A phenylalanine, set beside tyrosines on a helical surface rich in acidic side chains, marked the binding site on importin beta-like SAD2 isoform X1 from Ipomoea nil. The binder was a nanobody of 113 residues. Nothing was measured in a lab: every structure and every outcome here was a computed prediction.

Target sequence: MNEVENEDLVSTLETIVDKFGEEMAPYALGLCQNLAAAFWKCINTAEADDPGALAAVGCLRAISTILESVSRLPHLFEQIEPTLFPIMRRMLTSDGQDVYEEVLEIVSYMTFYSPKISMNMWSLWPLMMEALADGAIDYFPNILVPLDNYMSRSTEHDLNYHG

Starting binder: QVQLQESGGGLVQAGGSLRLSCAASGNSLSVADLGWYRQAPGKEREFVAAILGSGSTYYADSVKGRFTISRDNAKNTVYLQMNSLKPEDTAVYYCASLVRNYWGQGTQVTVSS

Predicted complex (target, then binder):
């Protein structure tokens, strides 16, 4: 039931994104702030087998959909980052096991589309490396994406592969 | 909207080769990092290979040395060259985005002994 509702939410947002595109920009920060607040409410009231954990997944997936919708406006990522960073920092530990894939997706958007990787975002690198070393085998392909984004930004090979 | 379209599957004798193709279209992030997964009947889908926007490649241990993933950036197409095929490689092969839950419809590879 809740997984079906989360799929419907994400599908609805994708439809809205397709229709409105960059017109989402005036609302993106506020929506992310509201979704982040909802996420924390779910996490802070959730038990191990609580439906609240599924609602938390939905919040994070909705945030990713918003980030995708404003991907052509990289300055917004800098404005949104303070709202998302506490989530990424806490959930990239063992506390975030239930939402790790969704958090990695958000990290991927932040590191791919932001104009540069901030010091706060760089501080997530050790957390991700620790997770990989701890045998995040089930998440191996998912963690590759943000790691590749970080590596591309930190070397001479950070030249634009898109030409 | 992300679209992934596989081709190149078929029937092949053990020891033979096949090349799978995945034509991708969609937003930049979702098509930058692509992978191949496979699923044999009655088994869970498993990771096969990935190629990232940087050009870095990764392989499952079971295919390392036999399979090669590559990309033509101009065509936005990813290839999986499968050599020295074994009957245990028989599966439906799926192209997938590594970022989001976007999957192709799959292409059947059957390796006969």
């Amino acid at each position: 039931m809740n997984e079906v509702e989360n799929e419907d939410l994400v599908s609805t947002l994708e439809t809205i994104v397709d229709k409105f595109g960059e017109e989402m920009a005036p609302y993106a920060l506020g929506l992310c702030q509201n979704l982040a607040a909802a996420f924390w409410k779910c996490i802070n009231t959730a038990e191990a087998d609580d439906p609240g954990a599924l609602a938390a997944v939905g919040c994070l997936r909705a945030i990713s959909t918003i980030l995708e919708s404003v991907s052509r406006l990289p300055h917004l990522f800098e404005q949104i980052e303070p709202t998302l960073f506490p989530i990424m920092r806490r959930m990239l530990t063992s506390d975030g096991q239930d939402v790790y894939e969704e958090v990695l997706e958000i990290v991927s958007y932040m590191t791919f589309y932001s104009p540069k990787i901030s010091m706060n975002m760089w501080s997530l690198w050790p957390l991700m490396m620790e997770a990989l070393a701890d045998g995040a085998i089930d998440y191996f392909p998912n963690i590759l994406v943000p790691l590749d984004n970080y590596m591309s930004r930190s070397t001479e090979h950070d030249l634009n592969y898109h030409g | 909207q992300v679209q992934l379209q596989e081709s190149g599957g078929g029937l092949v004798q053990a020891g033979g080769s096949l090349r799978l193709s995945c034509a991708a279209s969609g937003n930049s992030l979702s098509v930058a990092d692509l992978g191949w997964y496979r699923q044999a009947p009655g088994k869970e889908r498993e990771f096969v290979a990935a190629i990232l926007g940087s050009g870095s490649t990764y392989y499952a241990d079971s295919v390392k040395g036999r399979f090669t993933i590559s990309r033509d950036n101009a065509k936005n197409t990813v290839y999986l060259q499968m050599n020295s095929l074994k009957p245990e490689d028989t599966a439906v092969y799926y192209c997938a985005s590594l970022v989001r839950n976007y999957w192709g419809q799959g292409t059947q590879v059957t390796v006969s002994s």

Numbering ran sequentially along each chain, not by an antibody scheme. The binder's CDR1 lay against that phenylalanine, target F112, its CDR2 against target L144 and D148, and its CDR3 against target V145 and a group of glutamates. Each variant was made by replacing binder residues in the incumbent, the best design so far.

The first variant combined N27->G, S28->T and Y58->F. N27 had hydrogen-bonded to target E68, S28 had rested on target F112, and Y58 on target L144. The complex was predicted to be looser than the incumbent's. It had no reliable modelled placement, so the loss could not be traced to any one replacement.

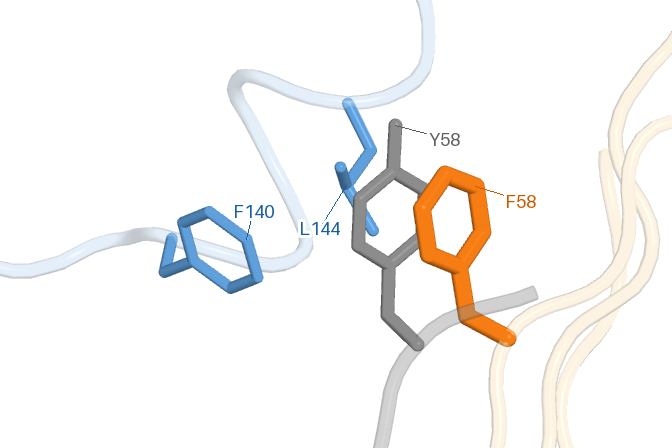
Y58->F near target F140 and L144, with the old side chain in gray, the new one in orange and target residues in blue. Here and below, any dashes link polar atoms that lie close in one sampled model; some don't hold up in repeat predictions, and the text doesn't count them.

D33->I changed a CDR1 aspartate that touched target V145 and sat near the like charge of target D148. After this replacement, the binder showed a predicted loss in affinity, and its position was uncertain. Removing the charge was evidently not enough; perhaps a branched, nonpolar side chain suited the spot poorly.

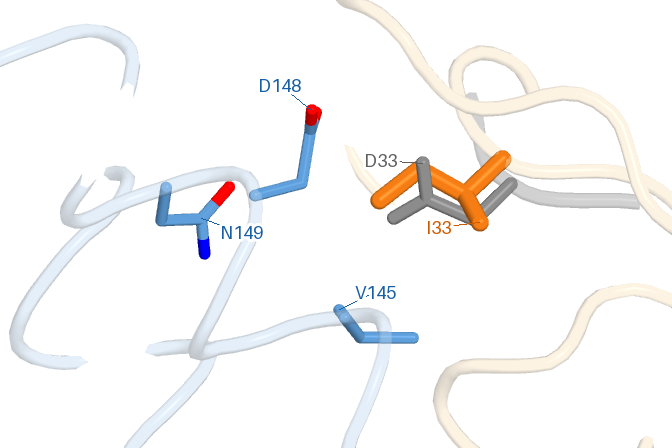
D33->I beside target V145, D148 and N149.

Next came L29->I with R100->V. L29 had nestled among target S108, Y109, F112 and Y113, while R100 in CDR3 had formed salt bridges with target E14, E68 and E105. Against the incumbent, this variant lost on computed affinity. No dependable contacts emerged, and either the altered shape or the missing charge could have been responsible.

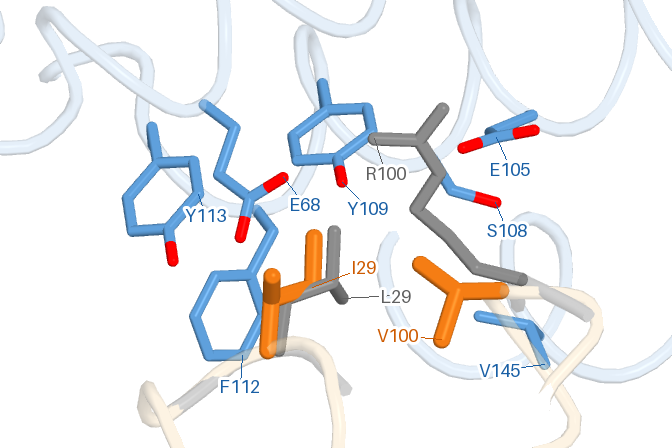
L29->I and R100->V with target residues including E68, E105, Y109 and F112.

S30->A and V99->T altered a CDR1 serine that grazed target E68 and Y109, and a CDR3 valine that leaned on target V145. Binding was expected to be weaker than the incumbent's. The complex was too uncertain to explain why, though putting a hydroxyl into a nonpolar contact may have been costly.

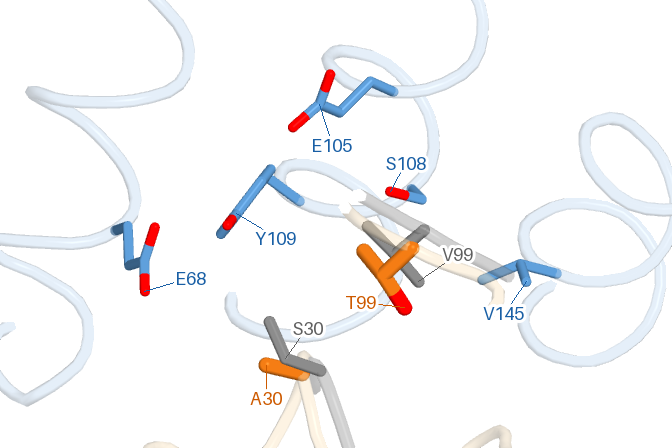
S30->A and V99->T with target residues including E68, Y109 and V145.

R100->H changed only the arginine that paired with the target's glutamates and hydrogen-bonded to its T65. Introducing it brought a predicted decline in binding, with no trustworthy arrangement of the chains. Histidine, shorter and mostly neutral, probably could not serve that acidic patch as arginine had.

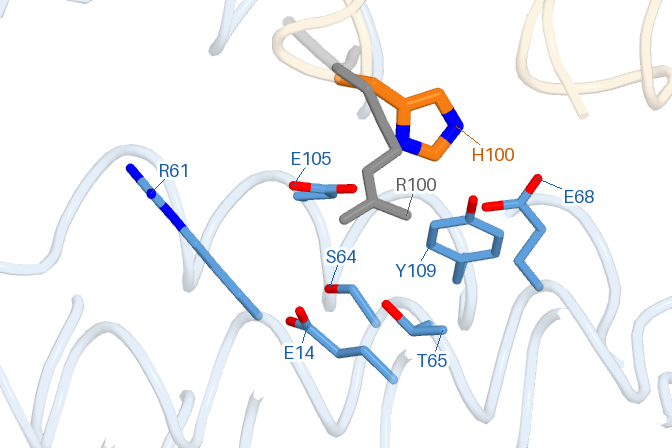
R100->H among target residues including E14, T65, E68 and E105.

Another variant joined S30->Y, G53->P and R100->S. S30 had skimmed target E68 and Y109, G53 in CDR2 had skimmed target D148, and R100 had held the salt bridges. Its modelled binding fell short of the incumbent's, again without a settled placement. Losing arginine was a plausible cause, but its effect could not be separated from the others.

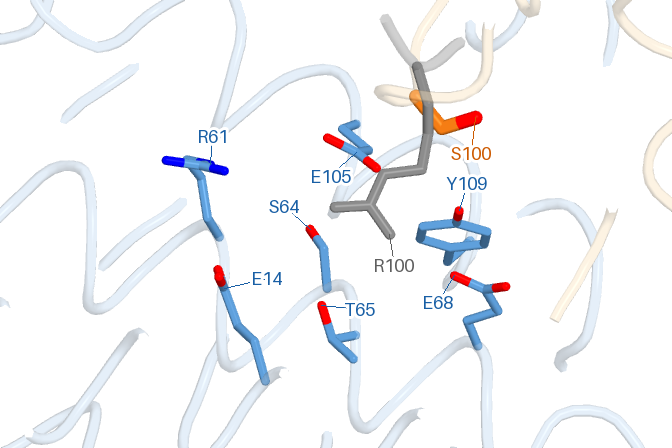
R100->S facing target residues including E14, E68 and E105.

S54->G removed the side chain of a CDR2 serine that hydrogen-bonded to target D148 through both hydroxyl and backbone. The complex was predicted to be looser, so the starting design remained the incumbent. The new contacts were unresolved, but glycine lacked the hydroxyl and may also have made the loop too flexible.

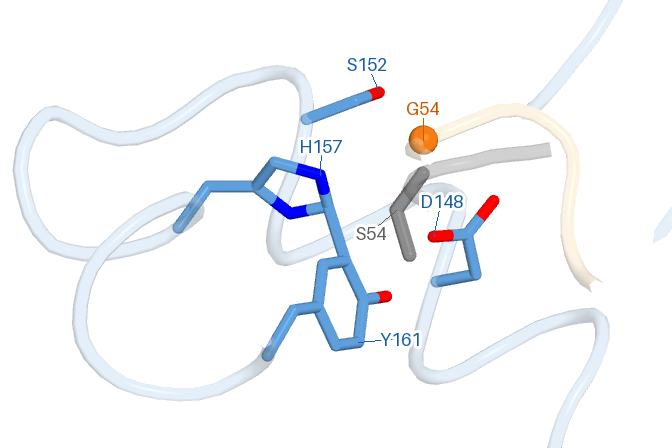
S54->G near target D148, S152, H157 and Y161.

S28->P, S30->L and N101->R arrived together. S28 had lain on target F112, S30 had only brushed the target, and N101 in CDR3 had made no lasting contact. The binder showed a predicted gain in affinity and became the incumbent, carrying all three forward. P28 stayed on target F112, L30 settled against target E68, and R101 formed a salt bridge with target E101. Binder R100 gained a hydrogen bond to the backbone of target R61, while binder N27 lost its bond to target E68. A stiffer loop, fuller packing and the new charge pair could each have helped.

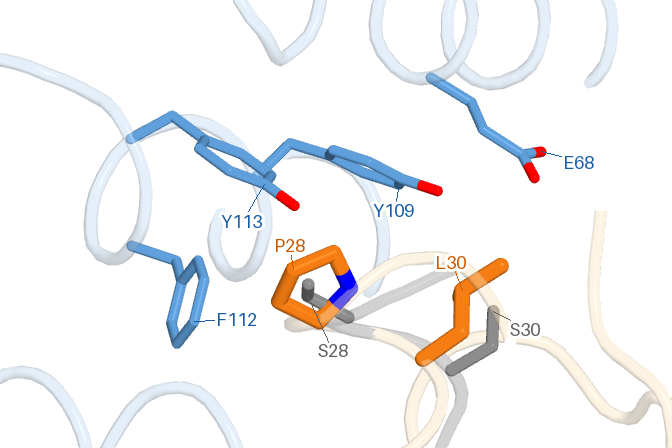
S28->P and S30->L beside target E68, Y109, F112 and Y113.

G53->P was then tried alone, at the glycine on the fringe of target D148. Against the new incumbent, it lost heavily on predicted affinity and could not be placed with confidence. Proline restricts the backbone and has no amide hydrogen to donate, so it probably disrupted the turn that held D148.

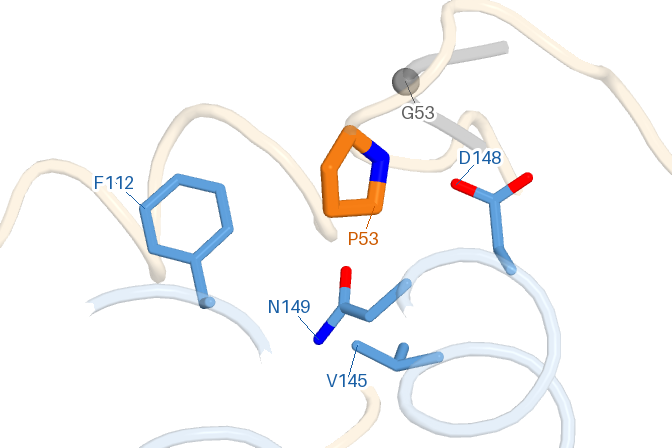
G53->P near target F112, V145, D148 and N149.

L30->F, S54->D and Y58->I replaced residues that met, respectively, target E68, target D148, and target I137 and L144. Binding was expected to be far weaker than the incumbent's. No credible geometry resulted. An aspartate facing D148 would probably have been repelled, although the other replacements may have shared the blame.

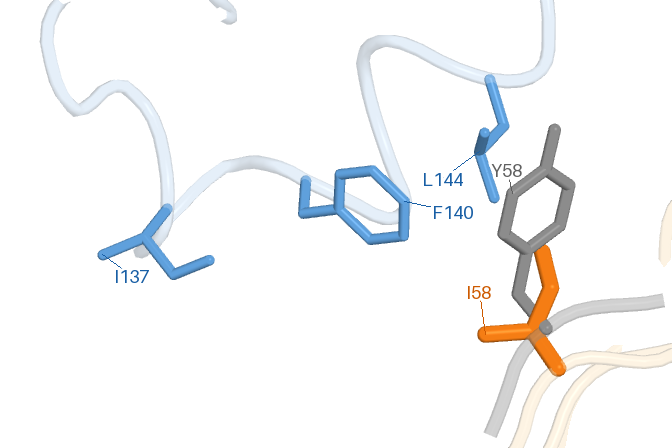
Y58->I beside target I137, F140 and L144.

G53->K put a long, positive side chain where glycine had scarcely reached target D148. Introducing it produced no clear shift in predicted binding, and the incumbent stayed. Yet K53 formed a salt bridge with target D148, hydrogen-bonded to target N149 and lay against target F112. These contacts did not explain the tie; the cost of desolvating and ordering a lysine may have offset them.

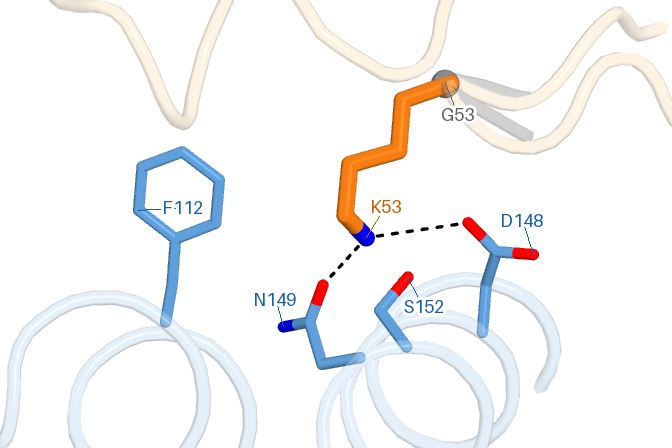
G53->K with target F112, D148, N149 and S152.

R101->N restored the original asparagine in place of the arginine paired with target E101. In modelled binding, the variant underperformed the incumbent. N101 hardly reached target E101, and although binder V99 picked up target E105, binder R100 lost its hydrogen bonds to target R61 and T65 and its salt bridge to target E68. This suggested that R101 had contributed to the earlier gain, perhaps because a longer side chain steadied CDR3.

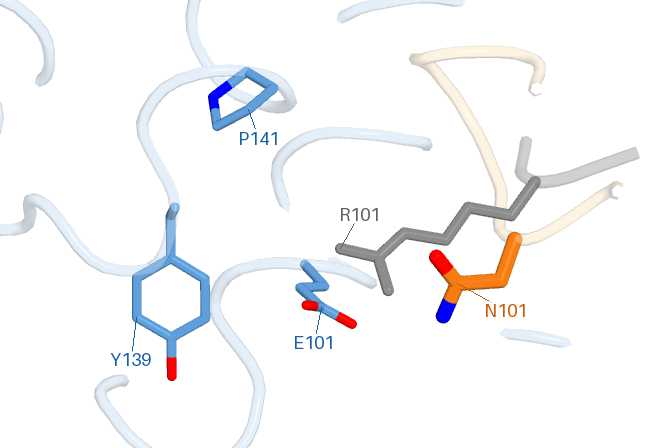
R101->N near target E101, Y139 and P141.

L29->Y enlarged the CDR1 leucine seated among target S108, Y109, F112 and Y113. The complex was computed to be looser than the incumbent's. Y29 kept only F112 and Y113, without the backbone hydrogen bond to the latter. Binder V99 gained contact with target Y109, but binder P28 left F112, and binder N27 and S54 lost hydrogen bonds. The ring was probably too bulky for the leucine's seat.

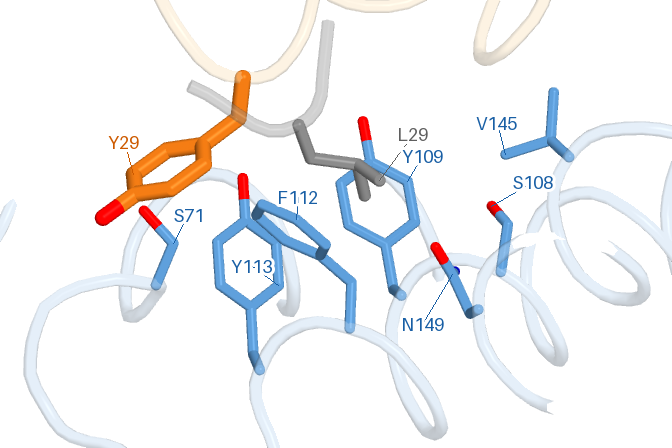
L29->Y among target residues including S108, Y109, F112 and Y113.

L29->M and Y58->R changed that same leucine and the CDR2 tyrosine lying on target I137 and L144. Afterward, the binder showed a predicted loss in affinity relative to the incumbent. Both new side chains kept their predecessors' packing partners, but M29 lacked the backbone bond to target Y113. Binder P28 again left target F112, and binder R100 lost its bonds to target R61 and T65. Either replacement may have subtly shifted the binder.

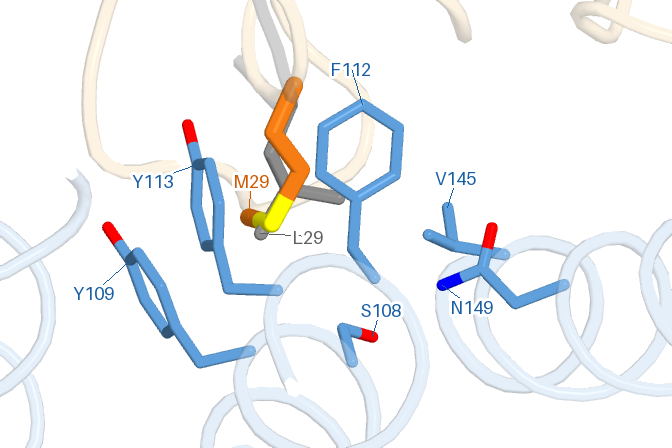
L29->M among target residues including S108, Y109, F112 and Y113.

D33->N exchanged acid for amide at the residue touching target V145, close to target D148. Against the incumbent, this variant won on predicted affinity by a large margin and took its place. N33 kept the V145 contact and added no others. The likely benefit was relief from repulsion by D148 while preserving the shape and polarity that isoleucine had discarded, albeit in an earlier background.

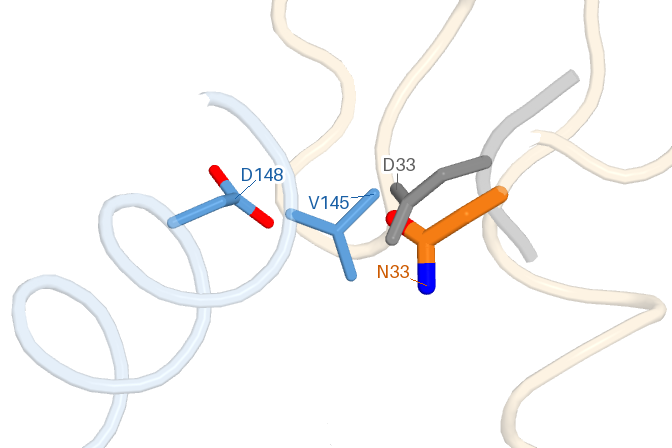
D33->N beside target V145 and D148.

N27->T came with R101->Q. In this incumbent, N27 touched target E68 and hydrogen-bonded to target S71 and Y113, while R101 no longer held a steady contact. Binding was expected to be stronger, and both replacements were kept. T27 only grazed the asparagine's partners, Q101 hydrogen-bonded to target E101, and binder L30 regained contact with target E68. Glutamine's reach or a resettled CDR1 may have helped, but neither replacement was tested alone.

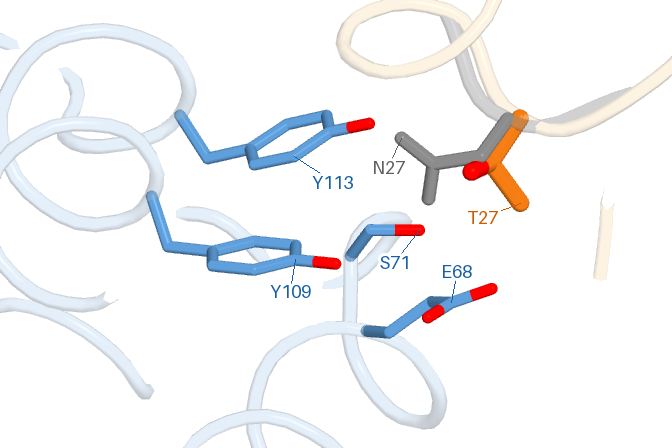
N27->T near target E68, S71, Y109 and Y113.

That variant was the best overall, with a confidently modelled interface and far better predicted binding than the start. It carried N27->T, S28->P, S30->L, D33->N and N101->Q.

Final binder: QVQLQESGGGLVQAGGSLRLSCAASGTPLLVANLGWYRQAPGKEREFVAAILGSGSTYYADSVKGRFTISRDNAKNTVYLQMNSLKPEDTAVYYCASLVRQYWGQGTQVTVSS

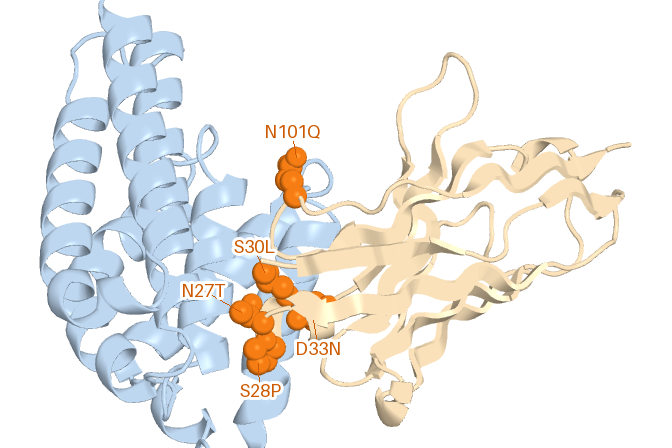
The whole final complex, with the target in pale blue, the binder in pale orange and side chains that differ from the start as orange spheres.

The predictions favored a binder with leucine at 29 against the target's aromatic patch, arginine at 100 reaching target E68 and E105, and serine at 54 bonding to target D148. Near that aspartate, they strongly preferred neutral, polar asparagine at binder position 33. A long polar side chain at 101 appeared to suit target E101, while binder T27, P28 and L30 were supported only in combinations. Binder F47, L52, Y58, L98 and V99 supplied nonpolar packing across target F140, P141, L144 and V145. The replacements they disfavored were tyrosine at 29, isoleucine at 33, proline at 53, glycine at 54, histidine at 100 and a return to asparagine at 101. More broadly, they argued for keeping negative charge away from target D148.